Substitutions in a Minibinder Against an Integron Gene Cassette Protein

A phenylalanine, the first of an adjacent pair in a loop near the C terminus, marks the binding site on this bacterial integron gene cassette protein. The site also takes in a helix that mixes aliphatic and basic side chains.

Target sequence: MNKHPALEIPIRSKLAMLRHIVQIICYLQAGKRGLADPLIDDLKIRSLFLDEKIQADVLMFSEQIHFQYAYDPDHNVTPEVGKAADQLMEDLGFFLKGGTI

Starting binder sequence: SELDKEVEKKLVEVAEEAGEEIERKLKELPPDASRSERLNVVFDTVLEALDRMIEIFLEHGKEVKLSVLRSGVKALVKQFKKGMEIVKRQAQ

The 92-residue binder meets the target through its second and third helices. Helix 2 follows the target helix from Leu15 to Ala30, while helix 3 also reaches the target loop bearing Phe94 and Phe95. All structures here are predicted, and each effect is computed from the modelled interface rather than measured. Every mutant is made from, and compared with, the best design so far, called the incumbent. Substitutions always refer to the binder.

1. With p.Leu39Asp+p.Leu50Ile, the binder is predicted to hold the target less firmly. In helix 2, Leu39 rests against target Ala30, whereas aspartate finds no lasting partner. Isoleucine at position 50 keeps target Val22 but exchanges Arg19 for Leu18, and the binder sits differently. Losing a nonpolar contact and introducing a β-branched residue into a helix could each be costly, but their effects cannot be separated. The starting design remains the incumbent.

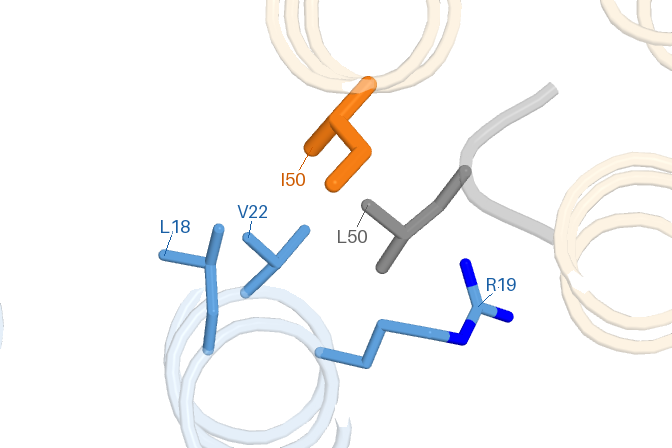
The p.Leu50Ile substitution, with the old side chain in gray, the new one in orange and target Leu18, Arg19 and Val22 in blue. The close-ups each come from a single predicted structure, whose polar contacts are dashed; the text goes by what most predictions agree on, which may be fewer bonds.

2. Predicted binding by the p.Phe43Glu mutant trails that of the incumbent. Phe43, in helix 2, covers target Cys26, Tyr27, Ala30 and Lys32. A carboxylate probably suits this largely nonpolar patch poorly, although the mutant cannot be placed reliably and its contacts are unknown. Phenylalanine stays.

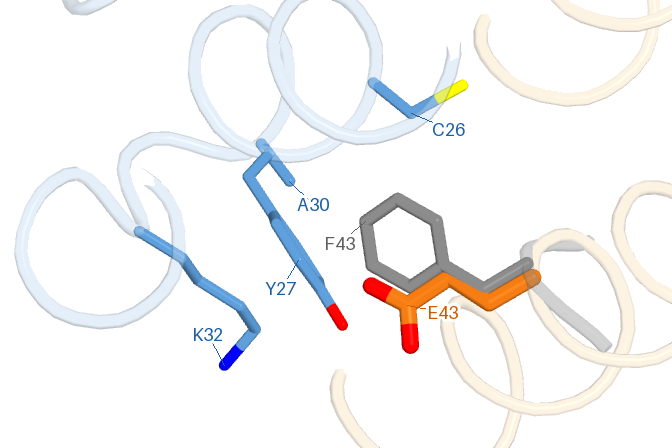
The p.Phe43Glu mutant laid onto the earlier design's pose, beside target Cys26, Tyr27, Ala30 and Lys32.

3. The p.Gln79Arg+p.Phe80Met mutant is expected to show far stronger binding than the incumbent. Both positions lie in helix 3, and neither residue at 79 engages the target steadily. Phe80 presses on target Cys26 and Gln29, whereas methionine only grazes Ile25 and Cys26. Elsewhere, binder Leu47 and Asp51 gain packing on target Arg19, as does binder Arg70 on target Phe94, while binder Phe43 leaves target Tyr27. A flexible methionine may let the helices settle better, but neither substitution can be credited alone. Both are carried forward.

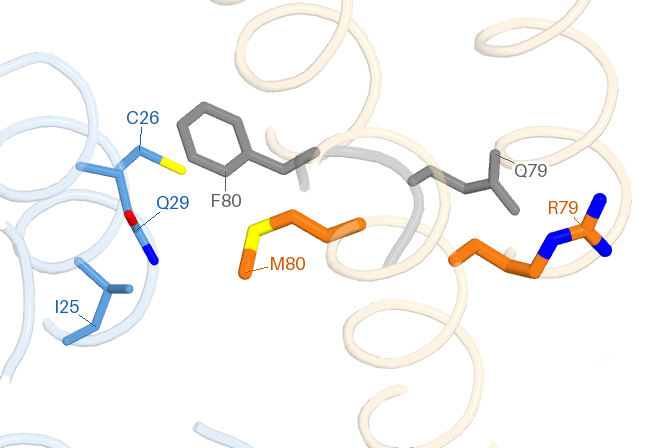
The p.Gln79Arg+p.Phe80Met substitutions, with target Ile25, Cys26 and Gln29.

4. The predicted effect of p.Leu66Arg+p.Lys81Gly is affinity-reducing. In helix 3, Leu66 lies against target Lys14, Leu15 and Phe94. Arginine reaches target Ile11, Gly93 and Phe94 and hydrogen-bonds to the Leu92 backbone, but brings its positive charge close to Lys14. Glycine gives up the hydrogen bonds from Lys81 to the backbone of target Thr100 and Ile101. Repulsion, the lost bonds or glycine's low helix propensity could be responsible, and the pair is discarded.

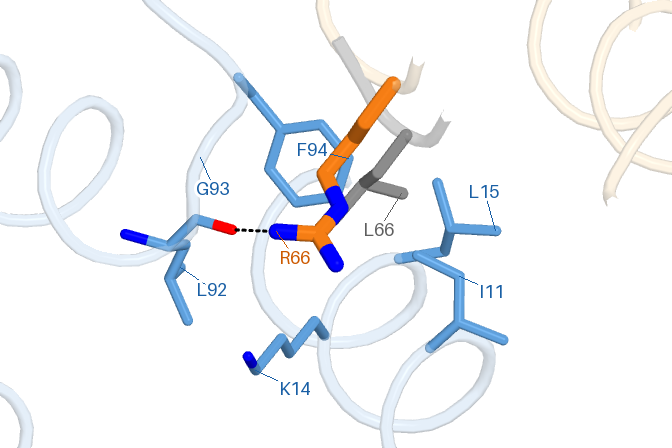
The p.Leu66Arg substitution among target Ile11, Lys14, Leu15, Leu92, Gly93 and Phe94.

5. It seems from the prediction that the p.Asn40Asp mutant binds far more strongly than the incumbent. Asn40, in helix 2, merely brushes target Lys32, whereas aspartate forms a salt bridge with it. The side chains are almost the same shape, so the complementary charge is the likely cause. Binder Ser67 also gains contact with target Phe95, although binder Phe57 and Arg70 lose target Ile11 and Phe94, respectively. This mutant becomes the incumbent.

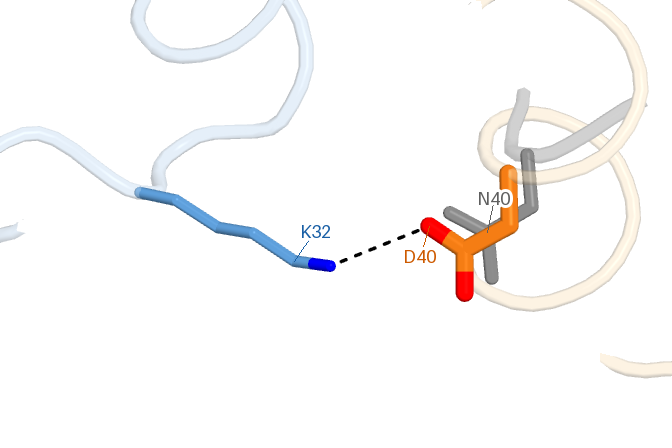
The p.Asn40Asp substitution beside target Lys32.

6. With p.Arg70Leu, the modelled binder holds the target far less firmly. Arg70, in helix 3, lies along target Phe95 and Leu96. Leucine keeps both and adds Phe94, yet its binder neighbours Ser67, Leu69 and Val73 lose their packing on the same loop. A new hydrogen bond from binder Lys74 to the target Lys97 backbone apparently does not compensate. The branched, nonpolar side chain may change how the loop lies against the helix. Arginine is retained.

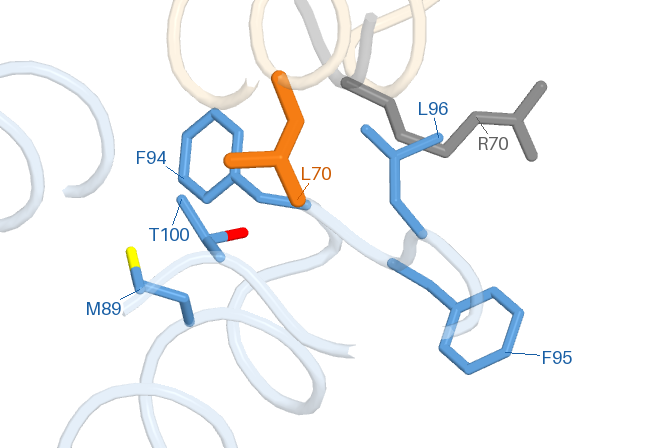
The p.Arg70Leu substitution, with target Met89, Phe94, Phe95, Leu96 and Thr100.

7. Computed binding by the p.Leu66Trp mutant falls far behind that of the incumbent. Tryptophan keeps target Lys14 and Leu15 and adds Ile11, Gly93 and Leu96, but loses Phe94. The binder shifts, and its Ser67, Arg70 and Val73 give up contacts with the target loop. The indole is probably too bulky for the space between the target's helix and loop, so leucine stays.

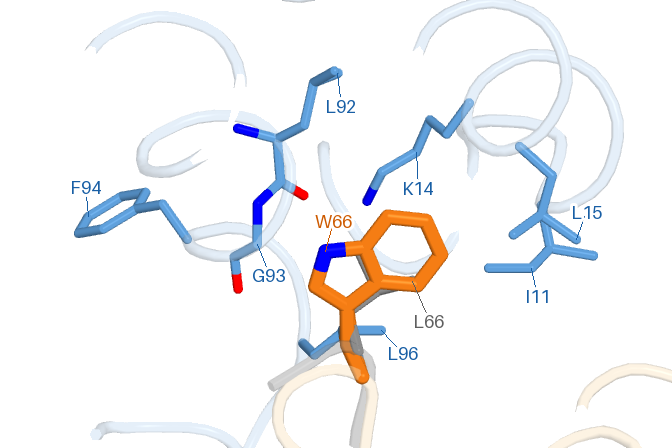
The p.Leu66Trp substitution among target Ile11, Lys14, Leu15, Gly93, Phe94 and Leu96.

8. The p.Lys81Tyr mutant is expected to show binding on par with the incumbent. Lysine's hydrogen bonds to the backbone of target Thr100 and Ile101 give way to glancing contacts with Ile25, Gln29 and Ile101, and binder Val73 loses target Leu96. Tyrosine may reach far enough for these light contacts to offset the lost bonds. The incumbent is unchanged.

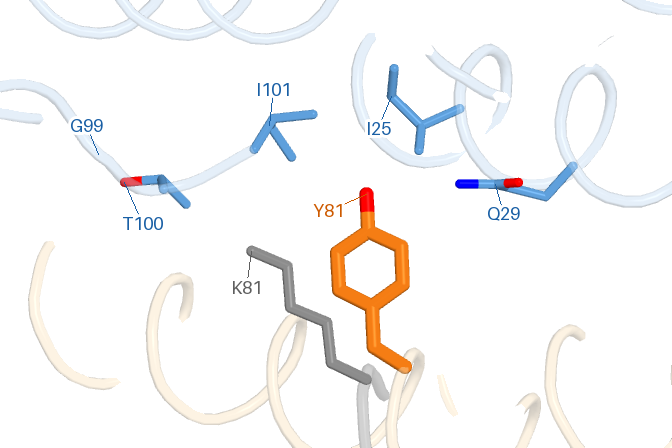
The p.Lys81Tyr substitution, with target Ile25, Gln29, Gly99, Thr100 and Ile101.

9. The prediction classes p.Lys81Val as strongly affinity-reducing. Valine forfeits the same backbone hydrogen bonds but, unlike tyrosine, makes no stable contact in return. Binder Ser67, Val73 and Val77 also lose packing on the target's C-terminal loop, despite gains at Leu50, Phe57 and Arg70. The comparison suggests that position 81 needs reach, and valine's modest helix propensity may add to the cost. Lysine is kept.

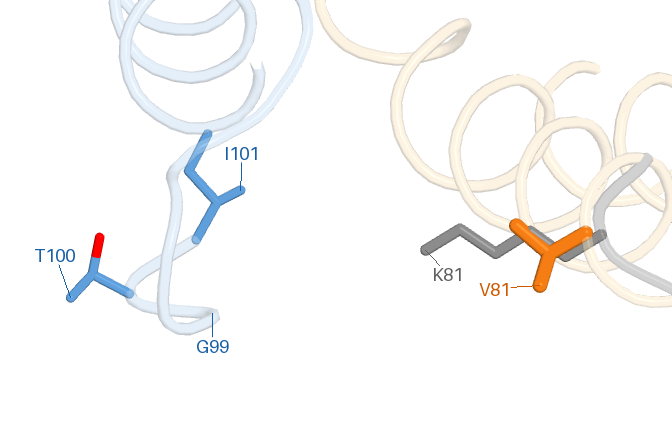
The p.Lys81Val substitution near target Gly99, Thr100 and Ile101.

10. In the model, the p.Arg70Gln mutant seems to bind about as strongly as the incumbent. Glutamine preserves the packing on target Phe95 and Leu96 and adds a hydrogen bond to the Leu96 backbone, while nearby loop contacts are reshuffled. Set beside the leucine result, this suggests that a long, polar side chain matters more here than a positive charge. The substitution is not carried forward.

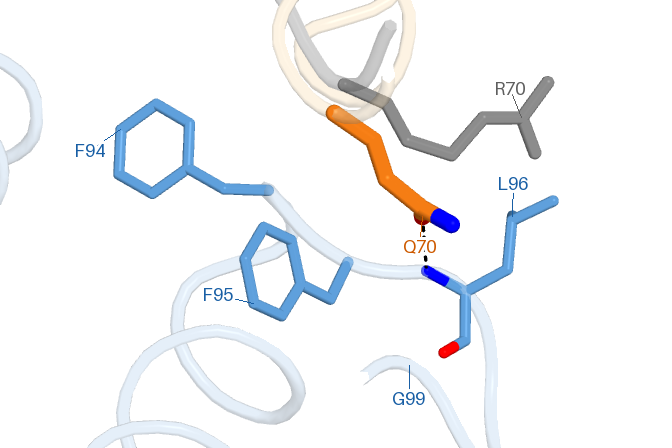
The p.Arg70Gln substitution, with target Phe94, Phe95, Leu96 and Gly99.

11. With p.Glu13Lys, the binder is predicted to hold the target just as firmly. Position 13 lies in helix 1, where neither side chain makes a persistent target contact. Distance from the interface probably explains why even a charge reversal is tolerated. The incumbent stands.

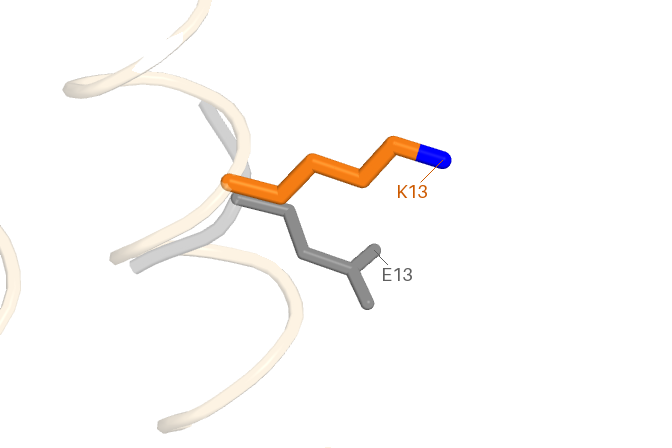
The p.Glu13Lys substitution, with no target residue close enough to be drawn.

12. Predicted binding by the p.Leu50Gln mutant trails that of the incumbent by a wide margin. Like leucine, glutamine lies against target Arg19 and Val22, and it adds a hydrogen bond to the Leu18 backbone. However, binder Leu47 and Asp51 lose their packing on target Arg19. Burying an amide requires stripping away its water, a cost that the new bond may not repay. Leucine remains.

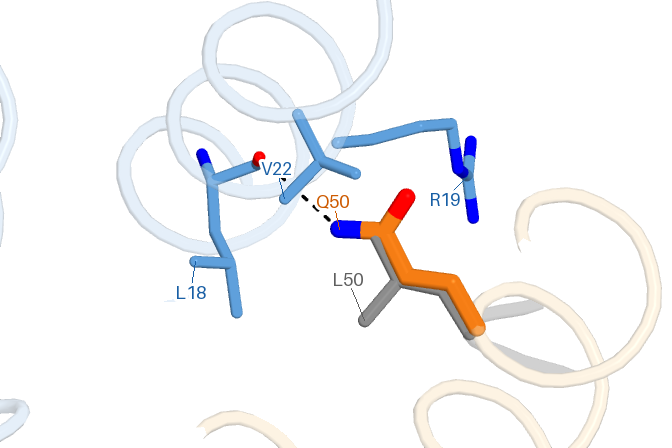
The p.Leu50Gln substitution beside target Leu18, Arg19 and Val22.

13. The p.Leu66Phe+p.Met80Gln mutant is expected to show far weaker binding than the incumbent. Phenylalanine retains leucine's partners and adds target Ile11, while glutamine replaces methionine's light contacts with a hydrogen bond to target Gln29. Elsewhere, the salt bridge from binder Asp40 to target Lys32 disappears, as does loop packing by binder Ser67 and Val73. Crowding at 66 would agree with the tryptophan result, but polarity at 80 could also contribute. Neither substitution is kept.

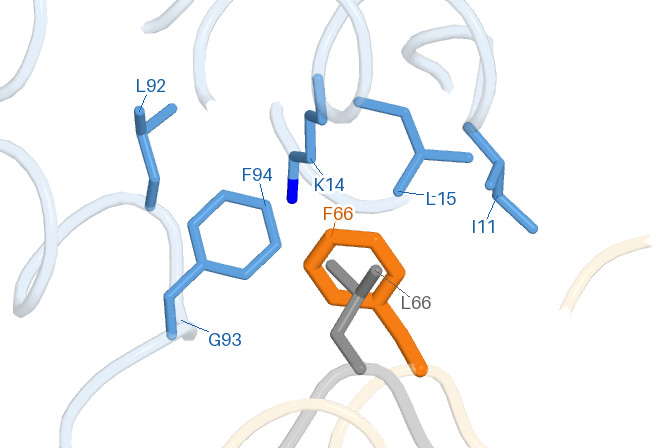
The p.Leu66Phe substitution among target Ile11, Lys14, Leu15 and Phe94.

14. The computed effect of p.Ser67Met is strongly affinity-reducing. Ser67, in helix 3, sits against target Phe95, where a longer side chain may not fit. This explanation is tentative, because the mutant yields no dependable arrangement on the target. Serine stays.

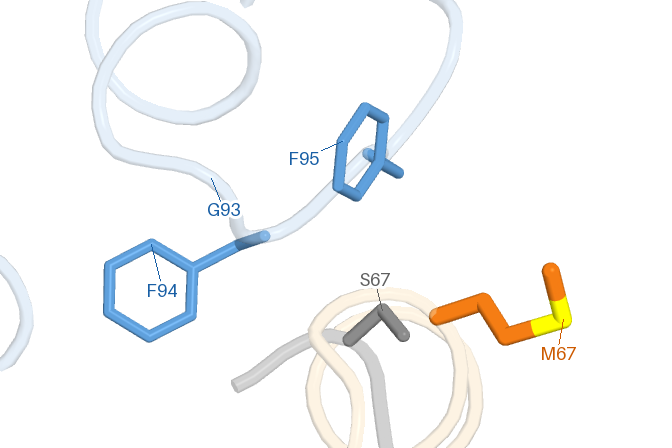
The p.Ser67Met mutant laid onto the earlier design's pose, beside target Gly93, Phe94 and Phe95.

15. The p.Phe43Ile+p.Leu66Val mutant appears, as modelled, to bind about as strongly as the incumbent. Isoleucine keeps target Cys26 and trades Gln29 and Ala30 for Tyr27 and Lys32. Valine keeps target Phe94 and trades Lys14 and Leu15 for Ile11. Binder Ser36 gains a hydrogen bond to target Lys32, while some packing on target Arg19 and Val22 is lost. Smaller nonpolar residues thus seem acceptable together, though opposing effects could be cancelling. The incumbent is retained.

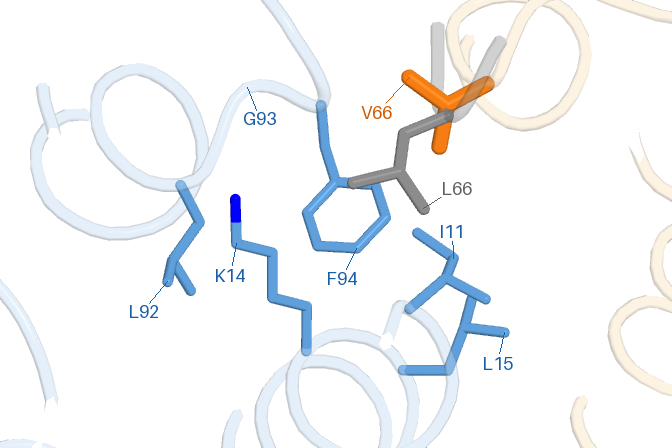
The p.Leu66Val substitution among target Ile11, Lys14, Leu15 and Phe94.

16. With p.Phe57Ile, the binder is computed to hold the target as firmly as before. Near the end of helix 2, isoleucine meets target Leu15 just as phenylalanine does, which suggests that this contact does not require an aromatic ring. The substitution is not adopted.

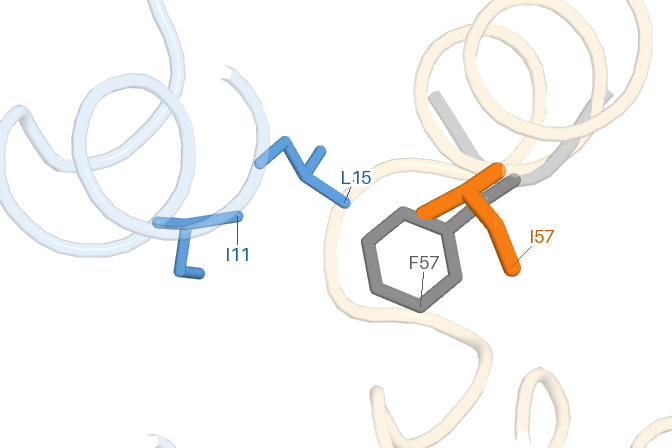
The p.Phe57Ile substitution near target Ile11 and Leu15.

17. Predicted binding by the p.Phe57Leu mutant resembles that of the incumbent. Leucine also preserves the contact with target Leu15, and binder Ser67 and Val73 lose loop contacts at no evident cost. Those same losses are therefore unlikely to explain the large declines in other mutants by themselves. Phenylalanine stays.

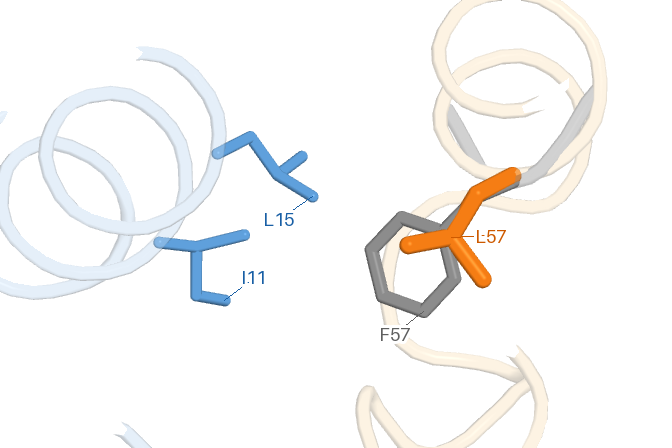
The p.Phe57Leu substitution near target Ile11 and Leu15.

The best design overall is mutant 5, which carries p.Asn40Asp+p.Gln79Arg+p.Phe80Met and is predicted to bind far more strongly than the starting design. Its interface is modelled with confidence.

Final binder sequence: SELDKEVEKKLVEVAEEAGEEIERKLKELPPDASRSERLDVVFDTVLEALDRMIEIFLEHGKEVKLSVLRSGVKALVKRMKKGMEIVKRQAQ

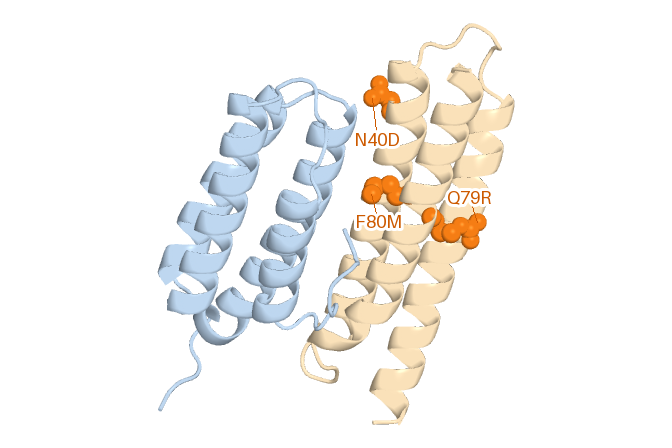
The whole final complex, with the target in pale blue, the binder in pale orange and the side chains that differ from the start as orange spheres.

Against this target, the predictions favor a nonpolar face on helix 2, supported by complementary charges. Binder Leu39, Phe43, Leu47, Leu50, Ile54, Phe57 and Leu58 cover the target helix, while binder Asp40, Asp51 and Lys62 pair with target Lys32, Arg19 and Glu8, respectively. Aspartate at 40 is the only gain traced to a single substitution. Positions 43 and 50 are best kept nonpolar, and 57 accepts phenylalanine, isoleucine or leucine.

On helix 3, which holds the target loop from Phe94 to Ile101, the predictions favor a modest aliphatic residue at 66, probably a small one at 67, a long polar one at 70 and one with enough reach at 81, such as lysine or tyrosine. Methionine at 80 is favored in combination with arginine at 79. The changes to avoid are glutamate at 43, glutamine at 50, added bulk at 66 or 67, leucine at 70 and valine at 81. Several of these add a local contact while the predicted binding weakens, so each side chain must be judged by its effect on the whole interface.